# A helical minibinder against Weissella acylphosphatase

A tyrosine on a loop, next to a proline, is the landmark of this site on acylphosphatase from Weissella. Nearby lie a glycine-rich loop and a helix bearing an arginine, another tyrosine and a phenylalanine. The binder is an 87-residue helical miniprotein.

Target sequence: MIAKKVIVRGRVQGVGFRYFTKQLADKLGVTGVVWNASDGSVRIEAQADETVMTDFVNGVKVSPSPYGRVDSVESEIIPVDESRRVFKAI

Starting binder: SEEEEEEKEKEINLLVDFIINALKNAKPEDKKKAIKLIKKMVKEPGASEENYKELKKIVKKVLNEDSKESIEDLMEVVEREVKRIRQ

Here is the predicted structure of the unmutated complex.
Amino acid sequence: MIAKKVIVRGRVQGVGFRYFTKQLADKLGVTGVVWNASDGSVRIEAQADETVMTDFVNGVKVSPSPYGRVDSVESEIIPVDESRRVFKAI
Amino acid sequence: SEEEEEEKEKEINLLVDFIINALKNAKPEDKKKAIKLIKKMVKEPGASEENYKELKKIVKKVLNEDSKESIEDLMEVVEREVKRIRQ
């Protein structure tokens, strides 16, 4: 079980990115949250086993949304939050 | 012109693909209704508000209604792209 904070930049707001990210997370069994930040990025906090996390981040990198374009992805390891049970778009 | 109509049809198809991907777990009849509504909104601007509301009802039904933000994000894309294609 690993947790990451992920910052996604590009054409990622106003393109349904949060919805499709949630769909990807639910498909893979990832818990966490995704939101739009005021600097135009999409921010994600995700929890999963390492293999699942790799698949999730790869899906984010190619853009979960057909109208989206991901220009960069930055991530860092964060502490696991044992209370998280779902993935939410907020 | 013939080029403008061909490009417009390509843009309609992209928007249809977007909605079908968002509704991939929906019953075929709901997918067909969504496609018809999108095409009607692009081609018949006079009743777009009513068609938009009807599409939103389909999206809410399919998406389990547990994420209002996700539904609003999807509908924002539809409204924006319909306006862009009309122009």

All structures and binding effects here are computed, and experiments would be needed to confirm them. Each variant is compared with its parent, the best design up to that point.

## 1. Binder positions 22, 76 and 77

Consider valine in place of Ala22, serine in place of Glu76 and glutamine in place of Val77. Predicted affinity falls relative to the parent, and the model cannot place the variant reliably. In the parent, Ala22 hydrogen-bonds through its backbone to target Tyr19, Glu76 grazes target Gly14, and Val77 rests against target Val15 and Tyr67. Polar glutamine may suit that hydrophobic patch poorly.

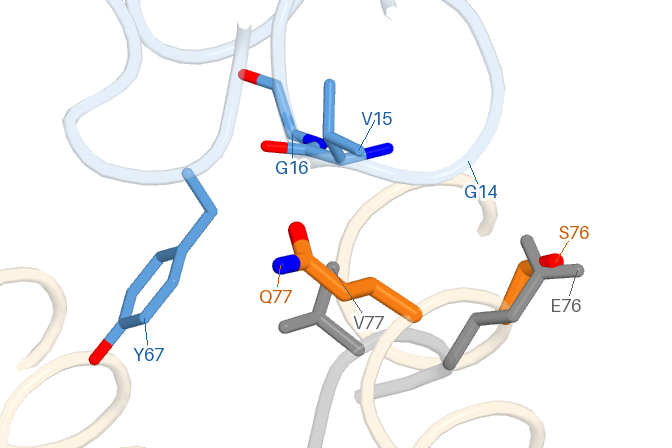
Binder Gln77 and Ser76 near target Gly14, Val15 and Tyr67, with old side chains gray, new ones orange and target residues blue. In every panel, a dashed line is a polar contact in that particular model; the text counts only contacts that most of the models share.

## 2. Binder positions 69, 70 and 76

Glutamine in place of Glu69, glycine in place of Ser70 and lysine in place of Glu76 are evaluated together, and the predicted effect on binding is unfavorable. No dependable complex emerges. Glu69 originally lies against target Arg18 and Ile90, and Ser70 against target Tyr19. Removing negative charge near an arginine could hurt, as could putting flexible glycine in a helix.

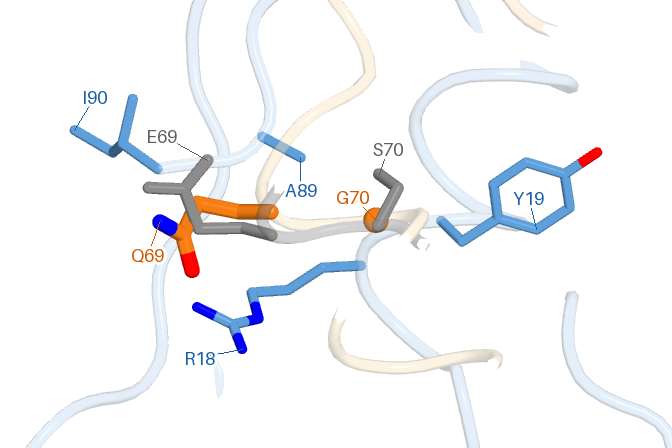
Binder Gln69 and Gly70 with target Arg18, Tyr19 and Ile90.

## 3. Binder positions 21, 66 and 77

With lysine in place of Asn21, glutamate in place of Asp66 and lysine in place of Val77, the modelled interaction is undermined and its geometry uncertain. Asn21 and Asp66 only brush target Phe20 and Lys22, respectively. Val77 is more involved, so a charge at its hydrophobic contact is a plausible cause.

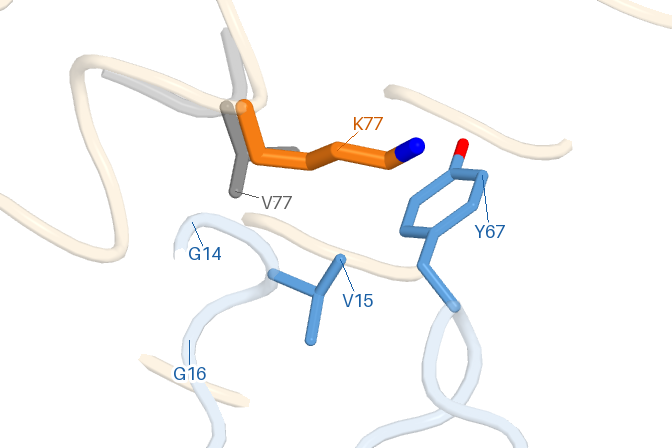
Binder Lys77 with target Val15 and Tyr67.

## 4. Binder positions 14, 77 and 81

The variant with methionine in place of Leu14, serine in place of Val77 and aspartate in place of Glu81 looks like a step backward in predicted binding. Its docking is unresolved. Leu14 only skims target Tyr67, while Glu81 leans on that ring and forms a salt bridge with target Arg11. Shorter aspartate may not reach as far, and serine offers less nonpolar surface than valine.

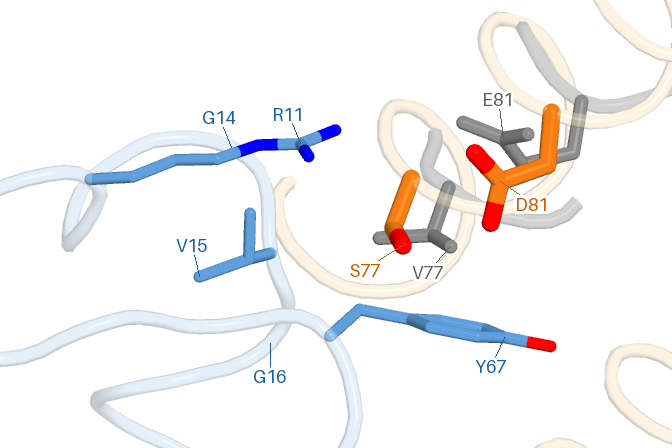
Binder Ser77 and Asp81 with target Arg11, Val15 and Tyr67.

## 5. Binder positions 15, 18 and 81

Threonine in place of Leu15, tyrosine in place of Phe18 and tyrosine in place of Glu81, versus the parent: the predicted advantage goes to the parent. The variant finds no clear orientation. Leu15's backbone normally hydrogen-bonds to target Tyr67, and Phe18 nestles among target Phe20, Pro66 and Tyr67, where an added hydroxyl may be hard to accommodate.

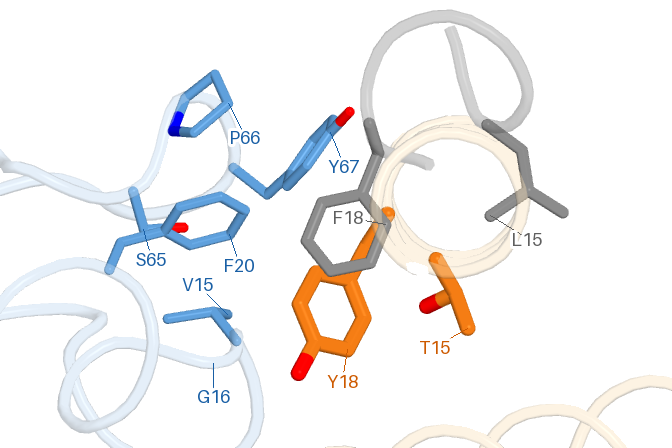
Binder Tyr18 and Thr15 with target Phe20, Pro66 and Tyr67.

## 6. Binder positions 22 and 77

Consider tryptophan in place of Ala22 and threonine in place of Val77. Computed affinity is lowered, with no trustworthy binding mode. Tryptophan could crowd the close backbone approach to target Tyr19. Threonine keeps valine's shape but brings a hydroxyl to the nonpolar contact with target Val15.

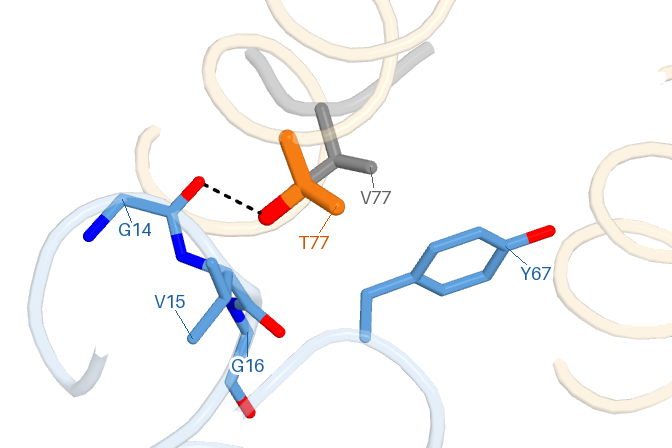
Binder Thr77 with target Val15 and Tyr67.

## 7. Binder positions 15, 76 and 80

For phenylalanine in place of Leu15, aspartate in place of Glu76 and lysine in place of Arg80, the computed call on binding is unfavorable. The placement is too doubtful to read. Arg80 hydrogen-bonds to the backbone of target Gly14 but sits near the like charge of target Arg11. Lysine keeps that charge and may lose the bond, while phenylalanine adds bulk near target Tyr67.

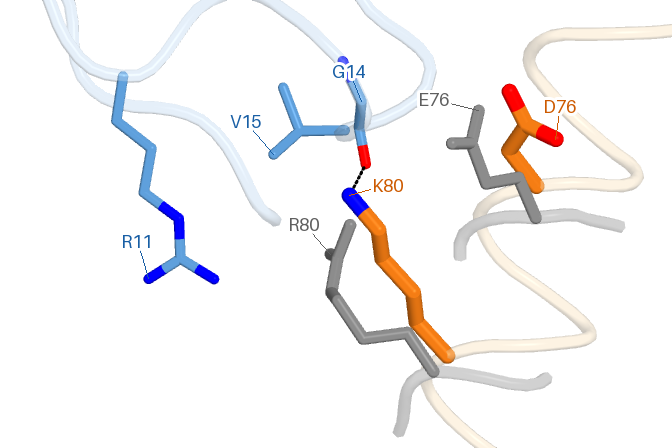
Binder Lys80 and Asp76 with target Arg11 and Gly14.

## 8. Binder positions 22, 63 and 66

With leucine in place of Ala22, phenylalanine in place of Leu63 and histidine in place of Asp66, the interaction is predicted to weaken. No convincing arrangement is found. Ala22 and Leu63 both meet target Tyr19 in the parent, and enlarging both may leave that ring too little room.

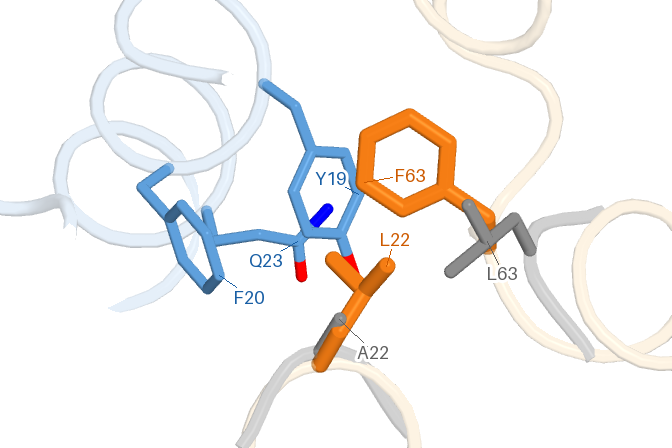
Binder Leu22 and Phe63, laid onto the parent's pose, with target Tyr19, Phe20 and Gln23.

## 9. Binder positions 14 and 22

The mutant with threonine in place of Leu14 and lysine in place of Ala22 looks like a setback for modelled binding, and its position on the target is uncertain. Threonine is less at home in a helix than leucine, and lysine puts a long, charged chain where alanine approaches target Tyr19. Either could contribute.

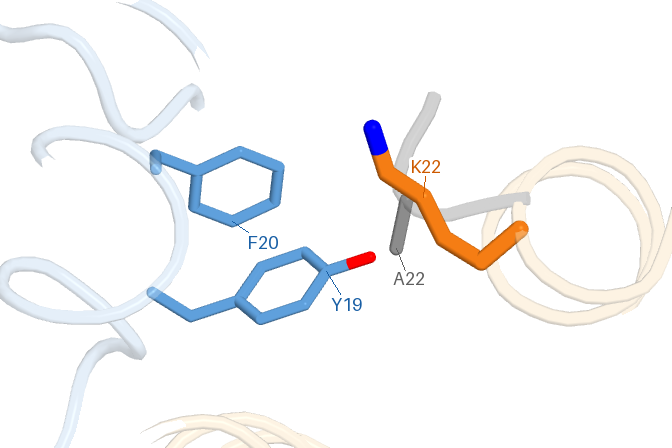
Binder Lys22 with target Tyr19 and Phe20.

## 10. Binder positions 15, 22 and 74

Phenylalanine in place of Leu15, glycine in place of Ala22 and isoleucine in place of Leu74, versus the parent: computed binding favors the parent. The variant has no settled pose. Leu74 originally presses on target Tyr19, and the other two residues supply backbone hydrogen bonds. Glycine may loosen the helix that presents those bonds.

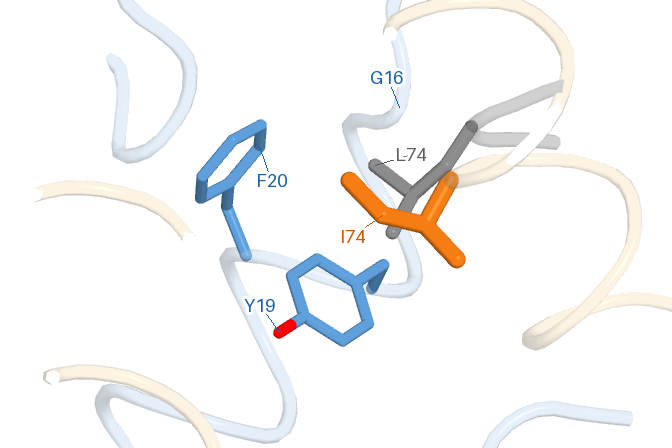
Binder Ile74 with target Tyr19 and Phe20.

## 11. Binder positions 14, 66 and 81

Consider proline in place of Leu14, methionine in place of Asp66 and leucine in place of Glu81. Expected affinity drops, and the complex cannot be modelled with confidence. Proline lacks the backbone NH that a helix relies on, so it may distort the neighboring Leu15 and its bond to target Tyr67.

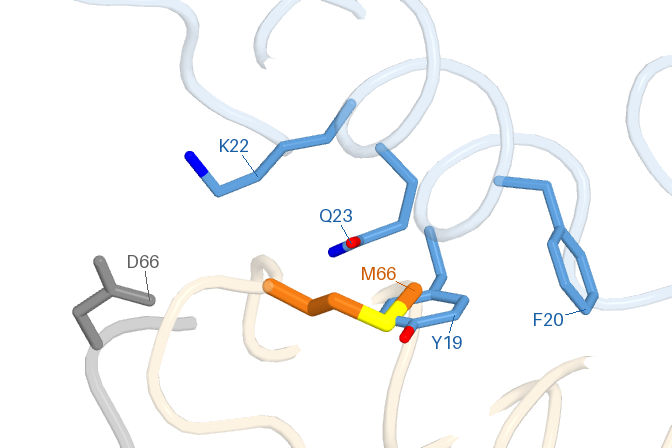
Binder Met66, laid onto the parent's pose, with target Tyr19, Lys22 and Gln23.

## 12. Binder positions 15, 69 and 74

Isoleucine in place of Leu15, leucine in place of Glu69 and proline in place of Leu74 are assessed together, and the binding prediction is unfavorable. No reliable fit results. Proline could kink the binder's fourth helix where it meets target Tyr19, and leucine removes an acid beside target Arg18.

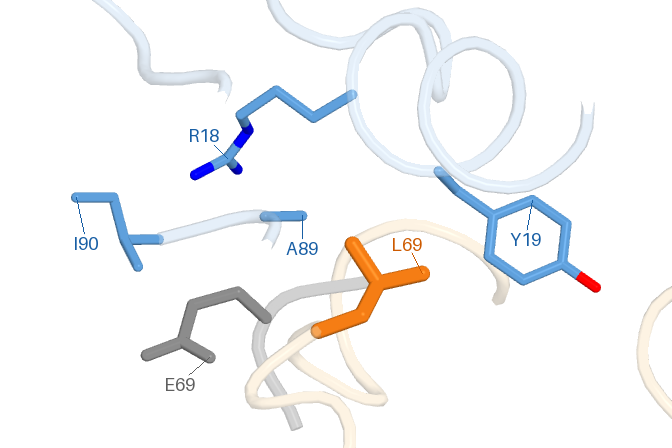
Binder Leu69 with target Arg18 and Ile90.

## 13. Binder positions 69, 80 and 81

With tyrosine in place of Glu69, glutamate in place of Arg80 and aspartate in place of Glu81, the computed interaction suffers and the docking is ambiguous. Glutamate at 80 might relieve repulsion from target Arg11, but it cannot donate arginine's hydrogen bond to target Gly14. The acid beside target Arg18 at position 69 is also gone.

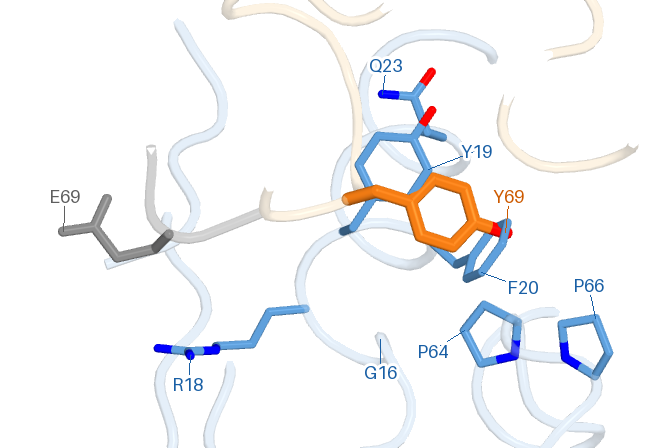
Binder Tyr69, laid onto the parent's pose, with target residues including Arg18, Tyr19 and Phe20.

## 14. Binder positions 14, 18 and 69

The variant with methionine in place of Leu14, tyrosine in place of Phe18 and glutamine in place of Glu69 looks like a step down in predicted binding. It lacks a credible pose. Each mutation has appeared in an earlier variant, never alone. A hydroxyl among target Phe20, Pro66 and Tyr67 and lost charge near target Arg18 both remain suspects.

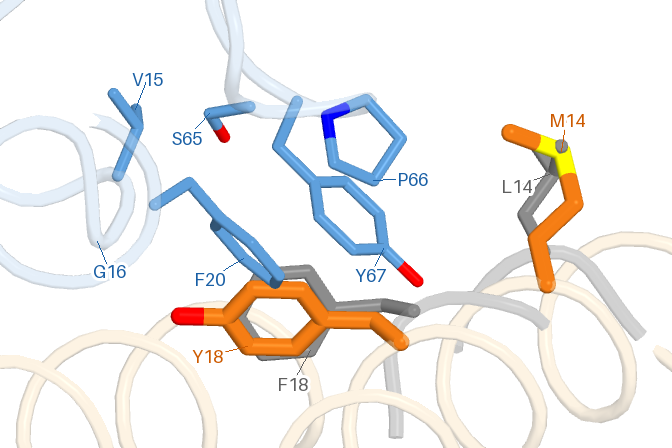
Binder Tyr18 and Met14 with target Phe20, Pro66 and Tyr67.

## 15. Binder positions 17, 21 and 28

Tyrosine in place of Asp17, lysine in place of Asn21 and lysine in place of Pro28, versus the parent: a large predicted advantage goes to the variant. Asp17 has no lasting target contact, whereas Tyr17 lies against target Pro66, a favorable kind of surface for an aromatic ring. Asn21 merely brushes target Phe20. Lys21 runs along both Phe20 and Pro66, and its backbone hydrogen-bonds to target Gln23. Position 28 makes no steady contact before or after.

Wider coverage of this nonpolar patch probably helps, although no mutation is isolated. Lys21 also appears in variant 3, so its companions evidently matter. All three mutations pass into the new parent.

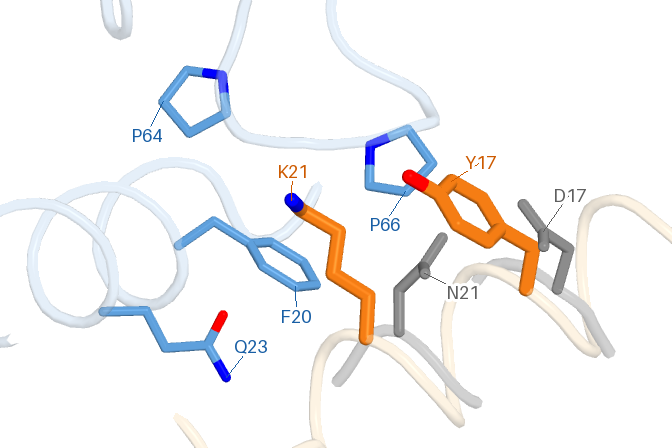
Binder Lys21 and Tyr17 with target Phe20, Gln23, Pro64 and Pro66.

## 16. Binder positions 14 and 73

Consider histidine in place of Leu14 and glutamate in place of Asp73. Predicted affinity is raised. Leu14 rests on target Tyr67 in this parent. His14 keeps that contact, extends onto target Pro66 and hydrogen-bonds to its backbone.

Glu73 retains aspartate's salt bridge with target Arg18. It also reaches the backbone of target Gly14, Val15 and Gly16, forming hydrogen bonds and settling against the glycines. Acylphosphatases use this loop to cradle phosphate, which may explain why a carboxylate suits it. Elsewhere, binder Lys21 gains a hydrogen bond to the backbone of target Pro64. Both mutations are carried forward.

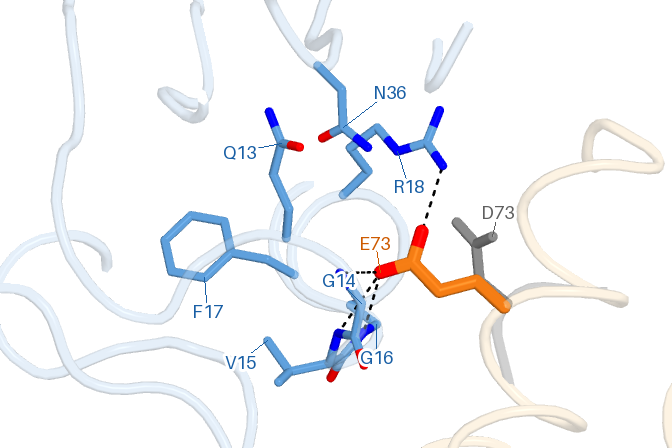
Binder Glu73 with target Gly14, Val15, Gly16 and Arg18.

## 17. Binder positions 67, 74 and 81

Phenylalanine in place of Ser67, isoleucine in place of Leu74 and valine in place of Glu81 are evaluated together, and the predicted effect on binding is favorable. Binder Ser67 scarcely reaches target Ala89, but Phe67 spreads across target Tyr19, Lys22 and Ala89. Val81 preserves glutamate's contact with target Tyr67.

There are losses too. Leu74 lies against target Tyr19 and Phe20, whereas Ile74 only grazes Tyr19. Binder Glu73 loses its hydrogen bond to target Val15, and binder Arg80 loses its bond to target Gly14. The new aromatic packing plausibly outweighs these, though it is not tested alone. This variant becomes the parent.

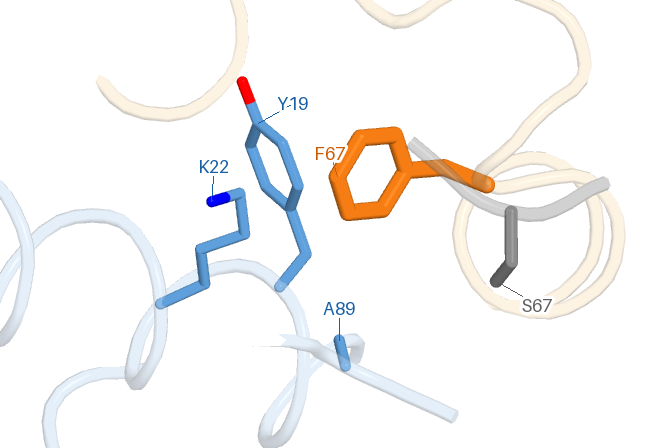
Binder Phe67 with target Tyr19, Lys22 and Ala89.

## 18. Binder positions 14, 67 and 81

With glycine in place of His14, tyrosine in place of Phe67 and alanine in place of Val81, the predicted interaction is severely undermined. Gly14 gives up histidine's hydrogen bond and packing at target Pro66 and hardly reaches target Tyr67. Ala81 still touches that ring, with a smaller side chain. Binder Tyr67 keeps phenylalanine's contacts and adds a hydrogen bond to target Lys22.

Binder Arg80 regains its bond to target Gly14, while binder Ala22 loses its bond to target Tyr19. The added bonds apparently cannot offset thinner coverage of the target's proline and tyrosine loop, perhaps compounded by a looser helix. The parent stays.

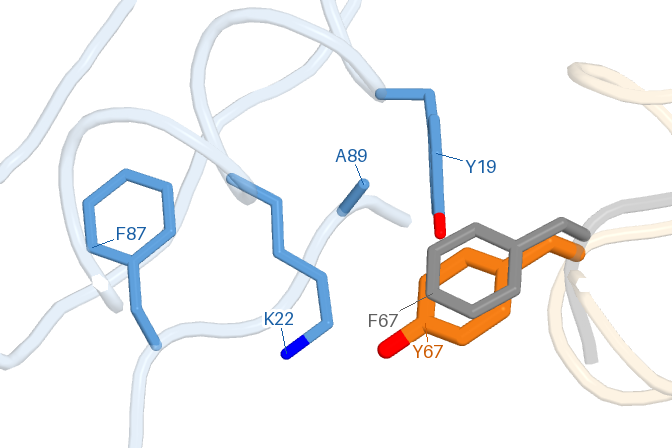
Binder Tyr67 with target Tyr19, Lys22, Phe87 and Ala89.

## 19. Binder positions 15, 21 and 63

The mutant with asparagine in place of Leu15, glutamate in place of Lys21 and methionine in place of Leu63 looks like a large step backward in predicted binding. No reliable complex is obtained. In the parent, Leu15 packs against and bonds to target Tyr67, and Leu63 meets target Tyr19. Lys21 covers target Phe20 and Pro66 and bonds to target Gln23 and Pro64. Glutamate cannot donate lysine's hydrogen bond to the Pro64 backbone, and asparagine is far less hydrophobic than leucine, so both may contribute.

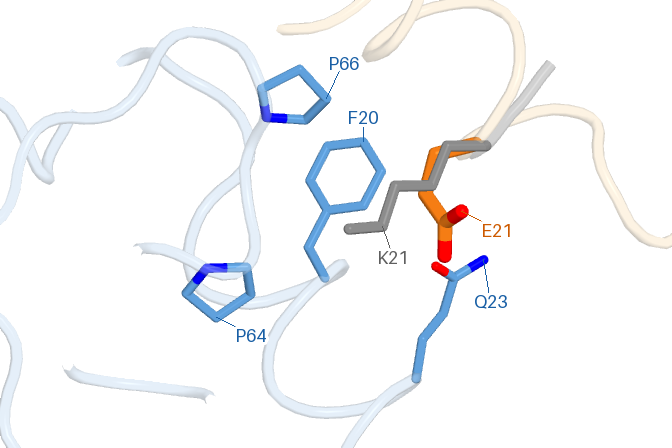
Binder Glu21, laid onto the parent's pose, with target Phe20, Gln23, Pro64 and Pro66.

## The resulting design

Variant 17 is the best overall. It is predicted to bind far better than the starting design, with a confidently modelled interface. It carries His14, Tyr17, Lys21, Lys28, Phe67, Glu73, Ile74 and Val81.

Final binder: SEEEEEEKEKEINHLVYFIIKALKNAKKEDKKKAIKLIKKMVKEPGASEENYKELKKIVKKVLNEDFKESIEEIMEVVERVVKRIRQ

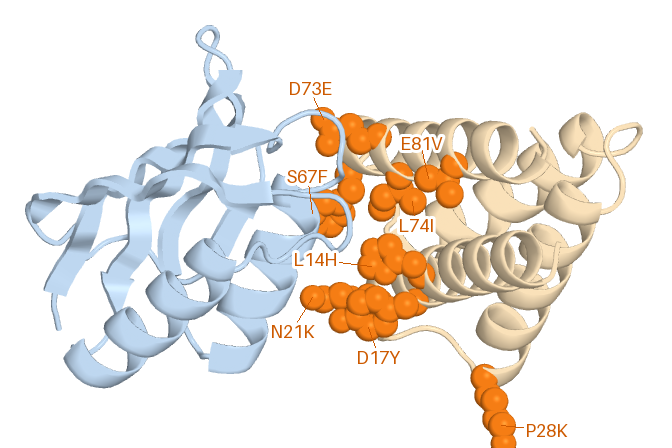
The whole final complex, with the target pale blue, the binder pale orange and side chains that differ from the start as orange spheres.

## What this target wants from a binder

The predictions favor broad coverage of target Phe20, Pro66 and Tyr67. The binder's first helix provides it through rings at 14, 17 and 18, leucine at 15 and a long lysine at 21, with His14 and Lys21 also bonding to the target's backbone. Valines at binder positions 77 and 81 add compact nonpolar contacts with target Tyr67.

Around target Tyr19, the favored binder residues are a small alanine at 22, leucine at 63, serine at 70 and phenylalanine at 67. Target Arg18 pairs with binder acids at 69 and 73, and glutamate at 73 is long enough to reach the glycine-rich loop too.

The predictions disfavor variants with polar residues at binder position 77, replacements for Leu15, Phe18 or Ala22, loss of the acid at 69, or glycine or proline in the contacting helices. Because mutations always come in groups, these preferences are inferences, not separately established effects.